# A minibinder against an archaeal PIN domain

A phenylalanine on one helix of the target, an archaeal PIN domain-containing protein, meets two strands and a helix of a 94-residue minibinder. All structures and binding effects described here are computed, and none is measured.

Target sequence: MKVNKVILDTNALLIPGKKGGRDIFSDLEHFLGSYDALIPSFVADEVRKLSETGRGQTKTAAKLALNQIIPKARLVEVDKGQRTVDSAILAFAQKSGAYVYTNDRGLRDRAKKRNILTIYISQKKYPKKSRHPKA

Starting binder: QLEIVLEDGRFVLSGPSEKALDQLIERARRNGNYEGLEQLANNREYALERRSDLSPEERERRERSYERVERAYERWRRENLSPEEREERERRRQ

Here is the predicted structure of the unmutated complex.
Amino acid sequence: MKVNKVILDTNALLIPGKKGGRDIFSDLEHFLGSYDALIPSFVADEVRKLSETGRGQTKTAAKLALNQIIPKARLVEVDKGQRTVDSAILAFAQKSGAYVYTNDRGLRDRAKKRNILTIYISQKKYPKKSRHPKA
Amino acid sequence: QLEIVLEDGRFVLSGPSEKALDQLIERARRNGNYEGLEQLANNREYALERRSDLSPEERERRERSYERVERAYERWRRENLSPEEREERERRRQ
Repeated sequence: MKVNKVILDTNALLIPGKKGGRDIFSDLEHFLGSYDALIPSFVADEVRKLSETGRGQTKTAAKLALNQIIPKARLVEVDKGQRTVDSAILAFAQKSGAYVYTNDRGLRDRAKKRNILTIYISQKKYPKKSRHPKA
Repeated sequence: QLEIVLEDGRFVLSGPSEKALDQLIERARRNGNYEGLEQLANNREYALERRSDLSPEERERRERSYERVERAYERWRRENLSPEEREERERRRQ
């Protein structure tokens, strides 16, 4: 039986360790049911770099991701070659048929142009409250 | 362009294209996994009726997308669930 696949980008991996962070695996399970969370090796490399050279909450979140988040997912060796990280993620998603889980607006826009399905978390803390401008 | 958004604890569709929606439905069919379509269908009211800031065009696009999601999910229920199972899931959607 085939299961859904989800590629986690660098920003997604930092979500659990930031203030107000969420359990991204539980969120994904609620939508996808059974699924494989995939981390391209070049994304893990980015997280490692942030854990060493980052600042503030980003550095702390990167260390948490290395130690507690990435081990819960499936690390996949992927040759980025000369591509940018974003281009390599999109190429891998097209090849594997995976969703891309990212809060990065630029990556989402590029994925949409290629008809790659994306999932992201809105950072709005208050509900759907509409503004009530006077008509 | 289809995005699946987790917003205030609810999965909703934002800005879907026909091709991307076709992919979402086909993946559900191929994987035998309709949880995502169920979640989206359950959140229709939130996605449409609580979003007074949607333009008329965006609201119409969302409505069409949700109609397709609901039809796909209803078809799956009829083809795969017994009458008792369908009644149980309907109660859970309330």

That residue, target Phe31, lies against binder Ile4, Phe11 and Leu40. Beside it, the binder's first strand pairs with the backbone of target Thr118, Tyr120 and Ser122, while its first helix covers target Tyr99 and Leu117. Each step mutates the parent, the best design so far, and only an improvement replaces it.

## Q23Y and E35W

Q23Y with E35W is predicted to render the binder far less potent. In the parent, binder Gln23 hydrogen-bonds to the backbone of target Asn115, and binder Glu35 grazes the Phe31 region. The variant has no reliable pose, so crowding by either new ring is only a possibility.

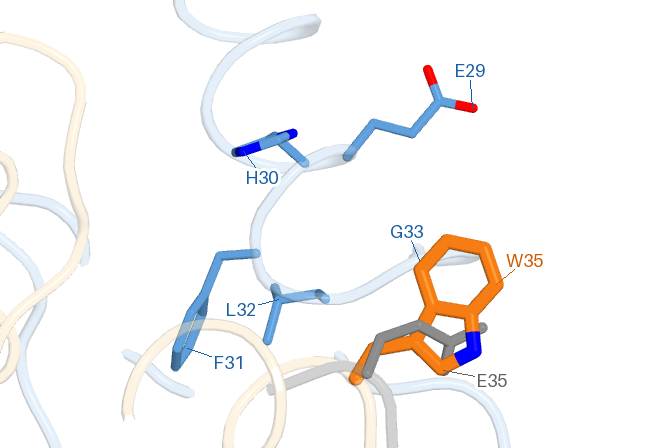
E35W, with the old side chain gray, the new one orange, and target residues including His30, Phe31 and Gly33 blue. Dashes in these pictures mark polar contacts in a single prediction; the text goes by what most predictions agree on, which may be fewer bonds.

## I4K and F11Y

With I4K and F11Y in place, the modelled binder falls far short of the parent. Both original strand residues rest on target Phe31, and Ile4 also touches target Tyr99 and Ile119. Burying a lysine there is plausibly costly, but the variant cannot be placed confidently and the tyrosine may contribute.

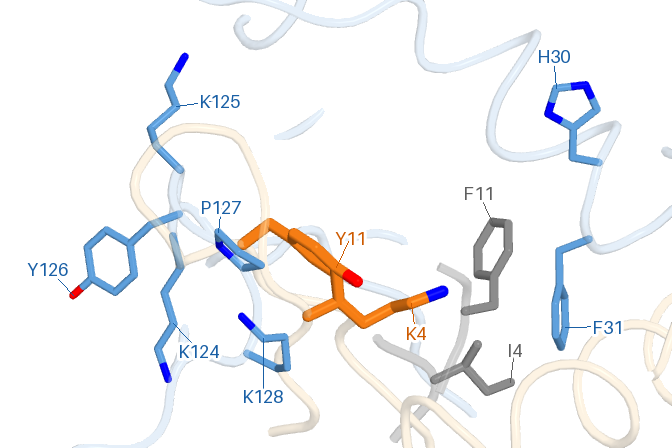
F11Y and I4K overlaid on the parent's pose, with target His30, Phe31 and Tyr126.

## D53H

The prediction for D53H is affinity-enhancing, and it is carried forward. Neither side chain at this loop position holds a target contact. Elsewhere, binder Glu3, Gln23 and Arg50 gain packing against target Arg108, Leu117 and Tyr126 respectively, while binder Phe11 leaves target His30. Any benefit appears indirect.

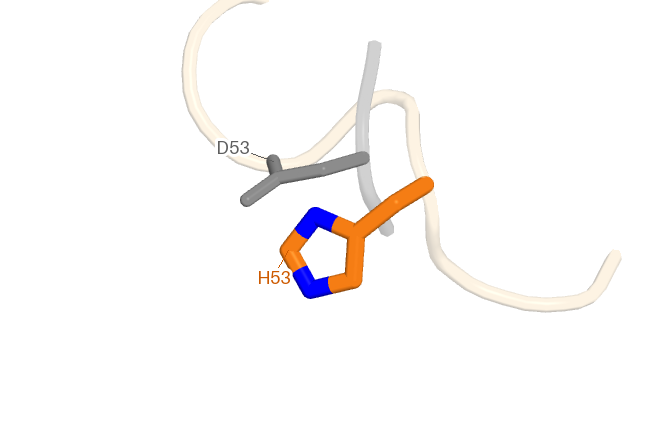
D53H, with no target residue near enough to draw.

## E3D, E7K and L40T

E3D, E7K and L40T render the binder far less potent in the calculation, leaving no dependable pose. Aspartate may be too short for binder Glu3's salt bridges to target Arg108 and Lys112, and threonine may cover target Phe31 poorly. E7K also reverses a charge beside target Ser122. These effects cannot be separated.

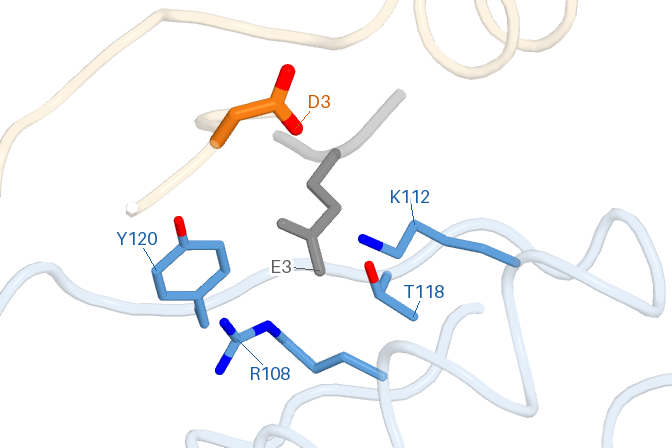
E3D overlaid on the parent's pose, with target Arg108, Lys112 and Tyr120.

## G9A

With G9A in place, the binder is predicted to underperform the parent by a wide margin. Binder Gly9, in the loop between the strands, only brushes target Arg22, yet the variant's placement becomes uncertain. The turn probably needs a backbone shape that glycine adopts more easily than alanine.

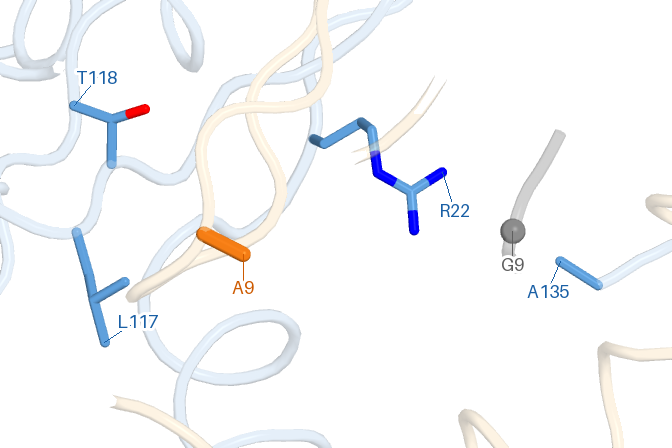
G9A overlaid on the parent's pose, with target Arg22, Leu117 and Thr118.

## F11W, N31S and G36A

F11W, N31S and G36A together compute as affinity-neutral, so the parent stays. Binder Trp11 adds a hydrogen bond to the backbone of target Asp27 and reaches target Ile119, and binder Ala36 adds packing against target Phe31. Binder Ser31, however, loses the hydrogen bond to target Asn4. Gains and losses may cancel.

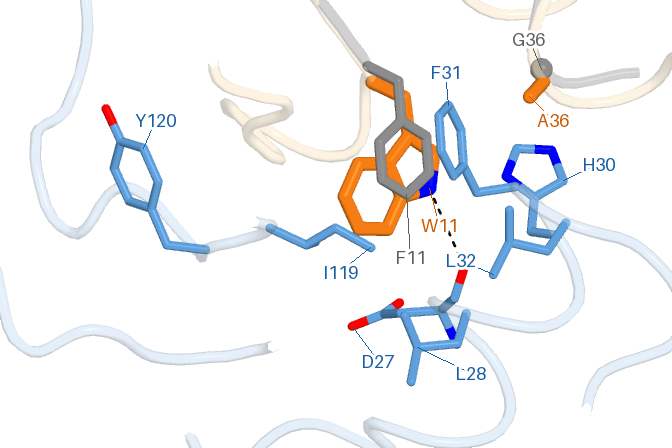
F11W and G36A with target Asp27, Phe31 and Ile119.

## D8Q, N33I and Q39T

D8Q, N33I and Q39T are expected to render the binder far less potent. Isoleucine lacks the polar side chain of binder Asn33, a loop residue bonded to the backbone of target Leu32. Binder Asp8 and Gln39 have little contact to lose, but without a trustworthy pose no single mutation can be blamed.

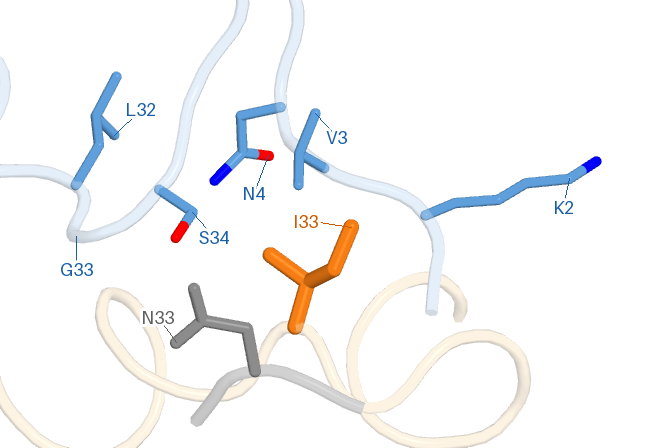
N33I with target Asn4, Leu32 and Ser34.

## F11W and N31R

With F11W and N31R in place, the binder is predicted to outbind the parent, and both are kept. Binder Trp11 again bonds to the backbone of target Asp27, and its larger ring meets target Leu28, Phe31 and Ile119. Binder Arg31 retains the bond to target Asn4, lies along target Lys2 and bonds to the backbone of target Gly97. The longer reach of either residue could help.

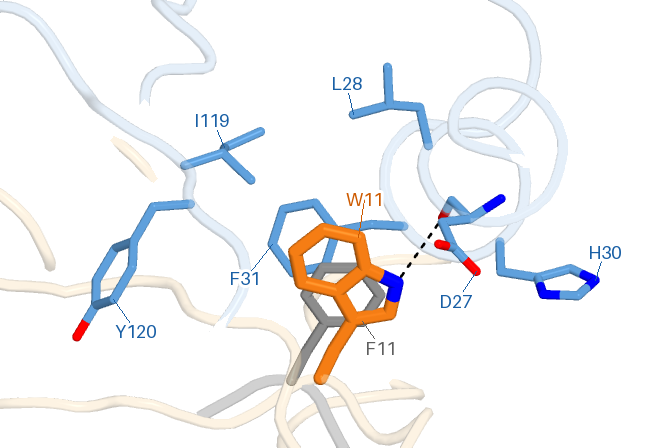
F11W with target Asp27, Leu28, Phe31 and Ile119.

## Q23Y and S52W

The prediction for Q23Y with S52W is strongly affinity-reducing, and no credible pose emerges. Binder Ser52 makes no lasting contact, whereas binder Gln23 engages target Asn115 and Leu117. A second loss involving Q23Y casts suspicion on the tyrosine, although neither step isolates it.

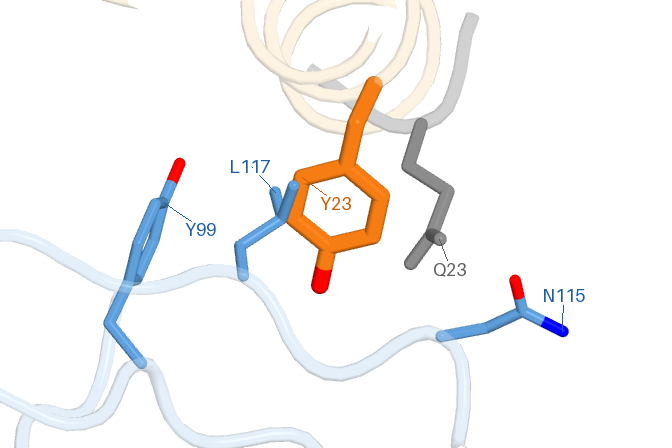
Q23Y overlaid on the parent's pose, with target Tyr99, Asn115 and Leu117.

## R30E

R30E renders the modelled binder neither more nor less potent, and the parent stays. Neither residue at this first-helix position engages the target consistently, which may explain why charge reversal is tolerated.

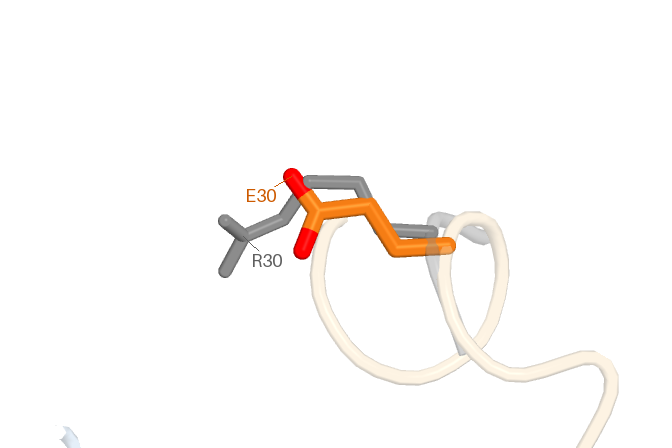
R30E, with no target residue near enough to draw.

## D8Y and R30V

With D8Y and R30V in place, predicted binding falls far below the parent's. Binder Asp8 now rests against target Tyr126, while binder Arg30 has no stable partner. Tyrosine might disturb the turn, or branched valine the helix, but the variant's pose is too uncertain to tell.

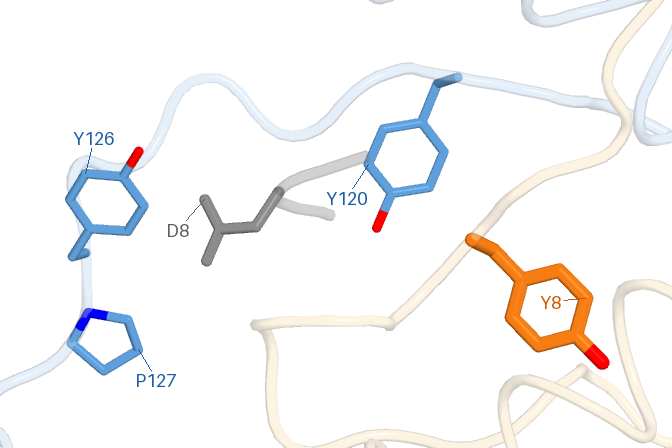
D8Y overlaid on the parent's pose, with target Tyr120, Tyr126 and Pro127.

## R30E, R31N and N33Q

R30E, R31N and N33Q compute as affinity-enhancing and form the new parent. Binder Gln33 bonds to the backbone of target Ser34 as well as Leu32. Binder Asn31 keeps only the bond to target Asn4, and binder Glu30 grazes the oppositely charged target Lys2. Glutamine's extra length may help, though it is not tested alone.

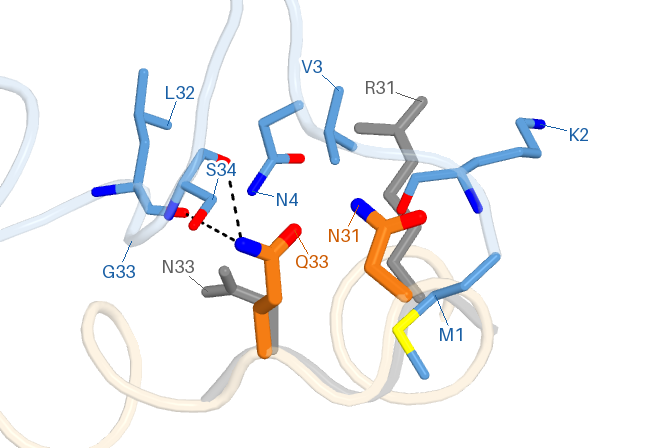
N33Q and R31N with target Lys2, Asn4, Leu32 and Ser34.

## R27E

R27E is predicted to render the binder far less potent. Arg27, on the binder's first helix, lies against target Tyr99 and bonds to the backbone of target Gly97. Glutamate trades both for a hydrogen bond to Tyr99. It is shorter and cannot donate to a backbone carbonyl, which probably explains the loss.

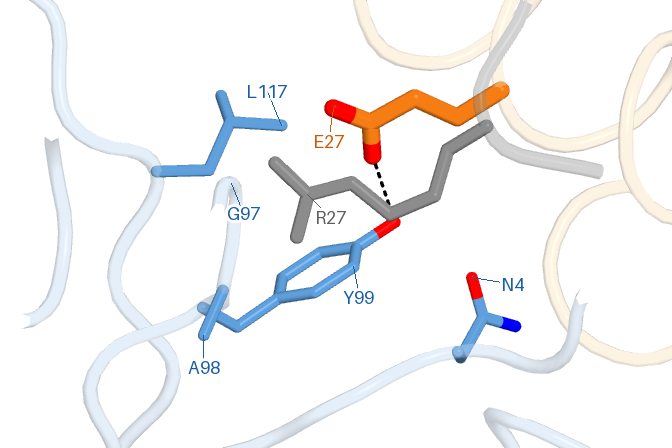
R27E with target Gly97, Tyr99 and Leu117.

## L24P

With L24P in place, the binder is expected to trail far behind the parent. Binder Leu24 touches target Phe31 and Tyr99, but proline meets target Leu117 instead, and binder Arg27 also loses its packing against Tyr99. Proline probably both distorts the first helix and leaves these rings less covered.

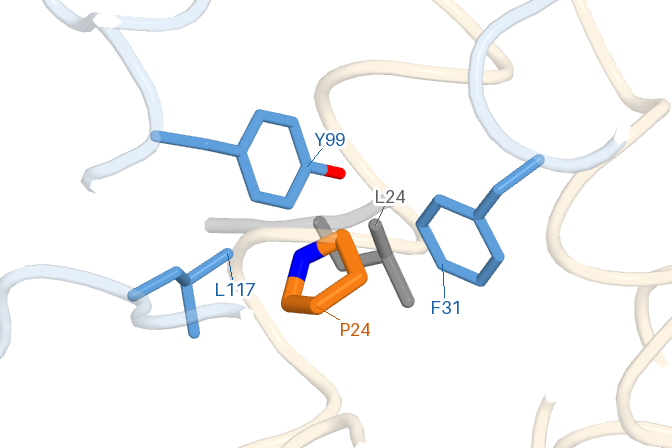
L24P with target Phe31, Tyr99 and Leu117.

## N31S and E49R

The prediction for N31S with E49R is affinity-enhancing, and both are carried forward. This time binder Ser31 keeps the bond to target Asn4, while position 49, on the binder's second helix, remains without a steady contact. Backbone hydrogen bonds appear from binder Glu30 to target Lys2 and from binder Ile4 to target Thr118, although binder Gln33 releases target Leu32. The smaller serine may allow closer seating in this parent, but Arg49 could act indirectly.

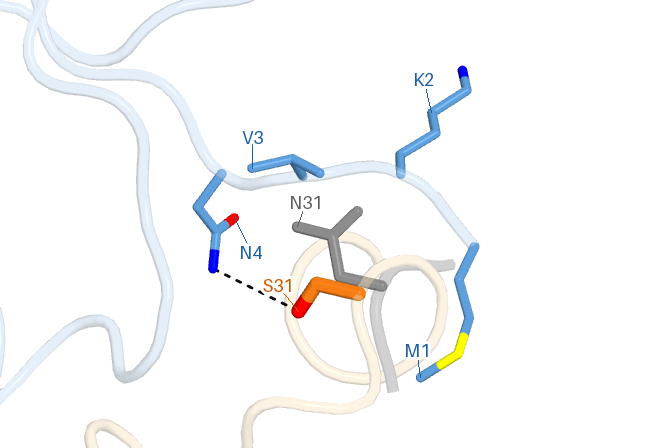
N31S with target Met1, Lys2, Val3 and Asn4.

## E35S and P56G

E35S and P56G leave computed potency about the same and are not kept. Binder Ser35 exchanges packing against target Gly33 for hydrogen bonds to the target backbone at His30, Phe31 and Gly33, while binder position 56 stays uninvolved. The new bonds may merely replace bonds to water.

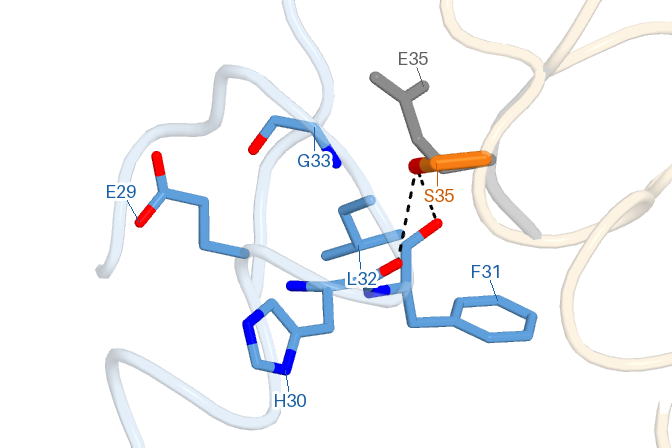
E35S with target His30, Phe31 and Gly33.

## R50Y

With R50Y in place, the modelled binder matches the parent, which stays. Arginine and tyrosine both reach from the binder's second helix to target Tyr126, so the ring apparently adds little.

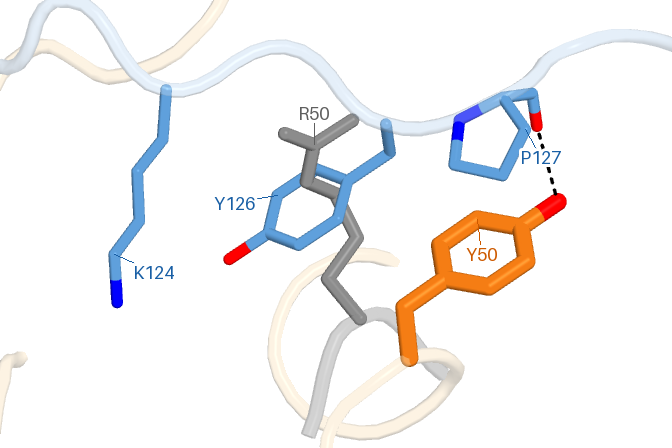
R50Y with target Lys124, Tyr126 and Pro127.

## Q39N and R50Q

Q39N with R50Q is predicted to be affinity-neutral and is set aside. Binder Asn39 gains a bond to the backbone of target His30, while binder Gln50 only skims target Tyr126. The changes may offset each other, or both may be minor.

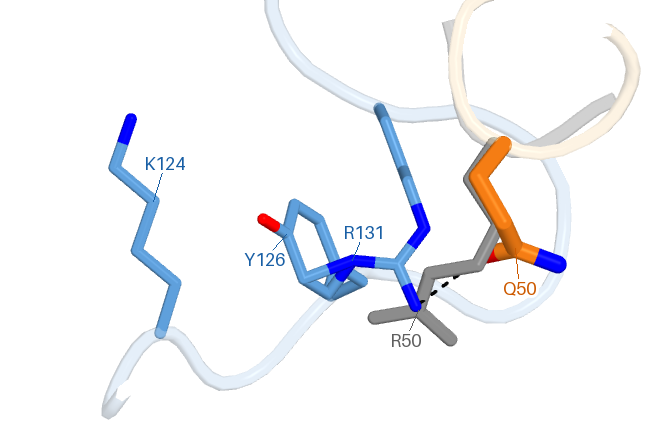
R50Q with target Lys124, Tyr126 and Arg131.

## E3I

E3I renders the binder neither more nor less potent in the calculation and is not kept. The salt bridges to target Arg108 and Lys112 disappear, but binder Ile3 lies against target Arg108 and Tyr120. Nonpolar packing and isoleucine's preference for strands may compensate.

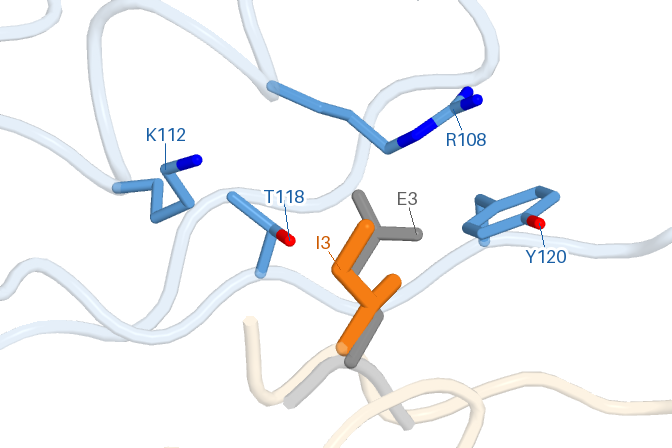
E3I with target Arg108, Lys112 and Tyr120.

## The resulting design

The best design carries F11W, R30E, N31S, N33Q, E49R and D53H. It is predicted to bind far better than the starting binder, with a confidently modelled interface.

Final sequence: QLEIVLEDGRWVLSGPSEKALDQLIERARESGQYEGLEQLANNREYALRRRSHLSPEERERRERSYERVERAYERWRRENLSPEEREERERRRQ

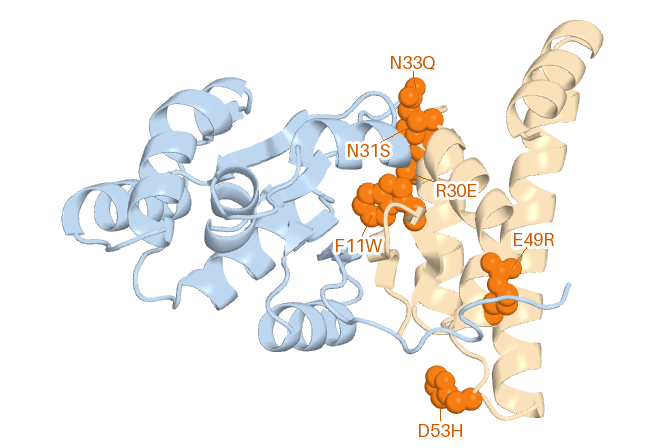
The final complex, with the target pale blue, the binder pale orange and the mutated side chains as orange spheres.

## What this target wants

The predictions favor a binder strand paired with the target backbone from Thr118 to Ser122, beside a hydrophobic cover for target Phe31, Tyr99 and Ile119. Binder Ile4, Leu24, Leu40 and an aromatic residue at 11 supply that cover, with tryptophan also bonding to target Asp27.

Around this core, they favor polar binder residues that reach the target backbone: Gln23 to Asn115, Gln33 to Ser34 and, on the clearest evidence, Arg27 to Gly97. Binder position 31 suits a hydrogen-bonding partner for target Asn4, with serine, asparagine and arginine each appearing in an improved design. Binder position 3 accepts glutamate or isoleucine, and position 50 arginine or tyrosine.

The clearest things to avoid in the binder are alanine at the Gly9 turn, proline at 24 and glutamate at 27, each of which sharply lowers predicted binding on its own. Lysine at 4, tyrosine at 23, isoleucine at 33 and threonine at 40 are also suspect, though they are seen only alongside other mutations.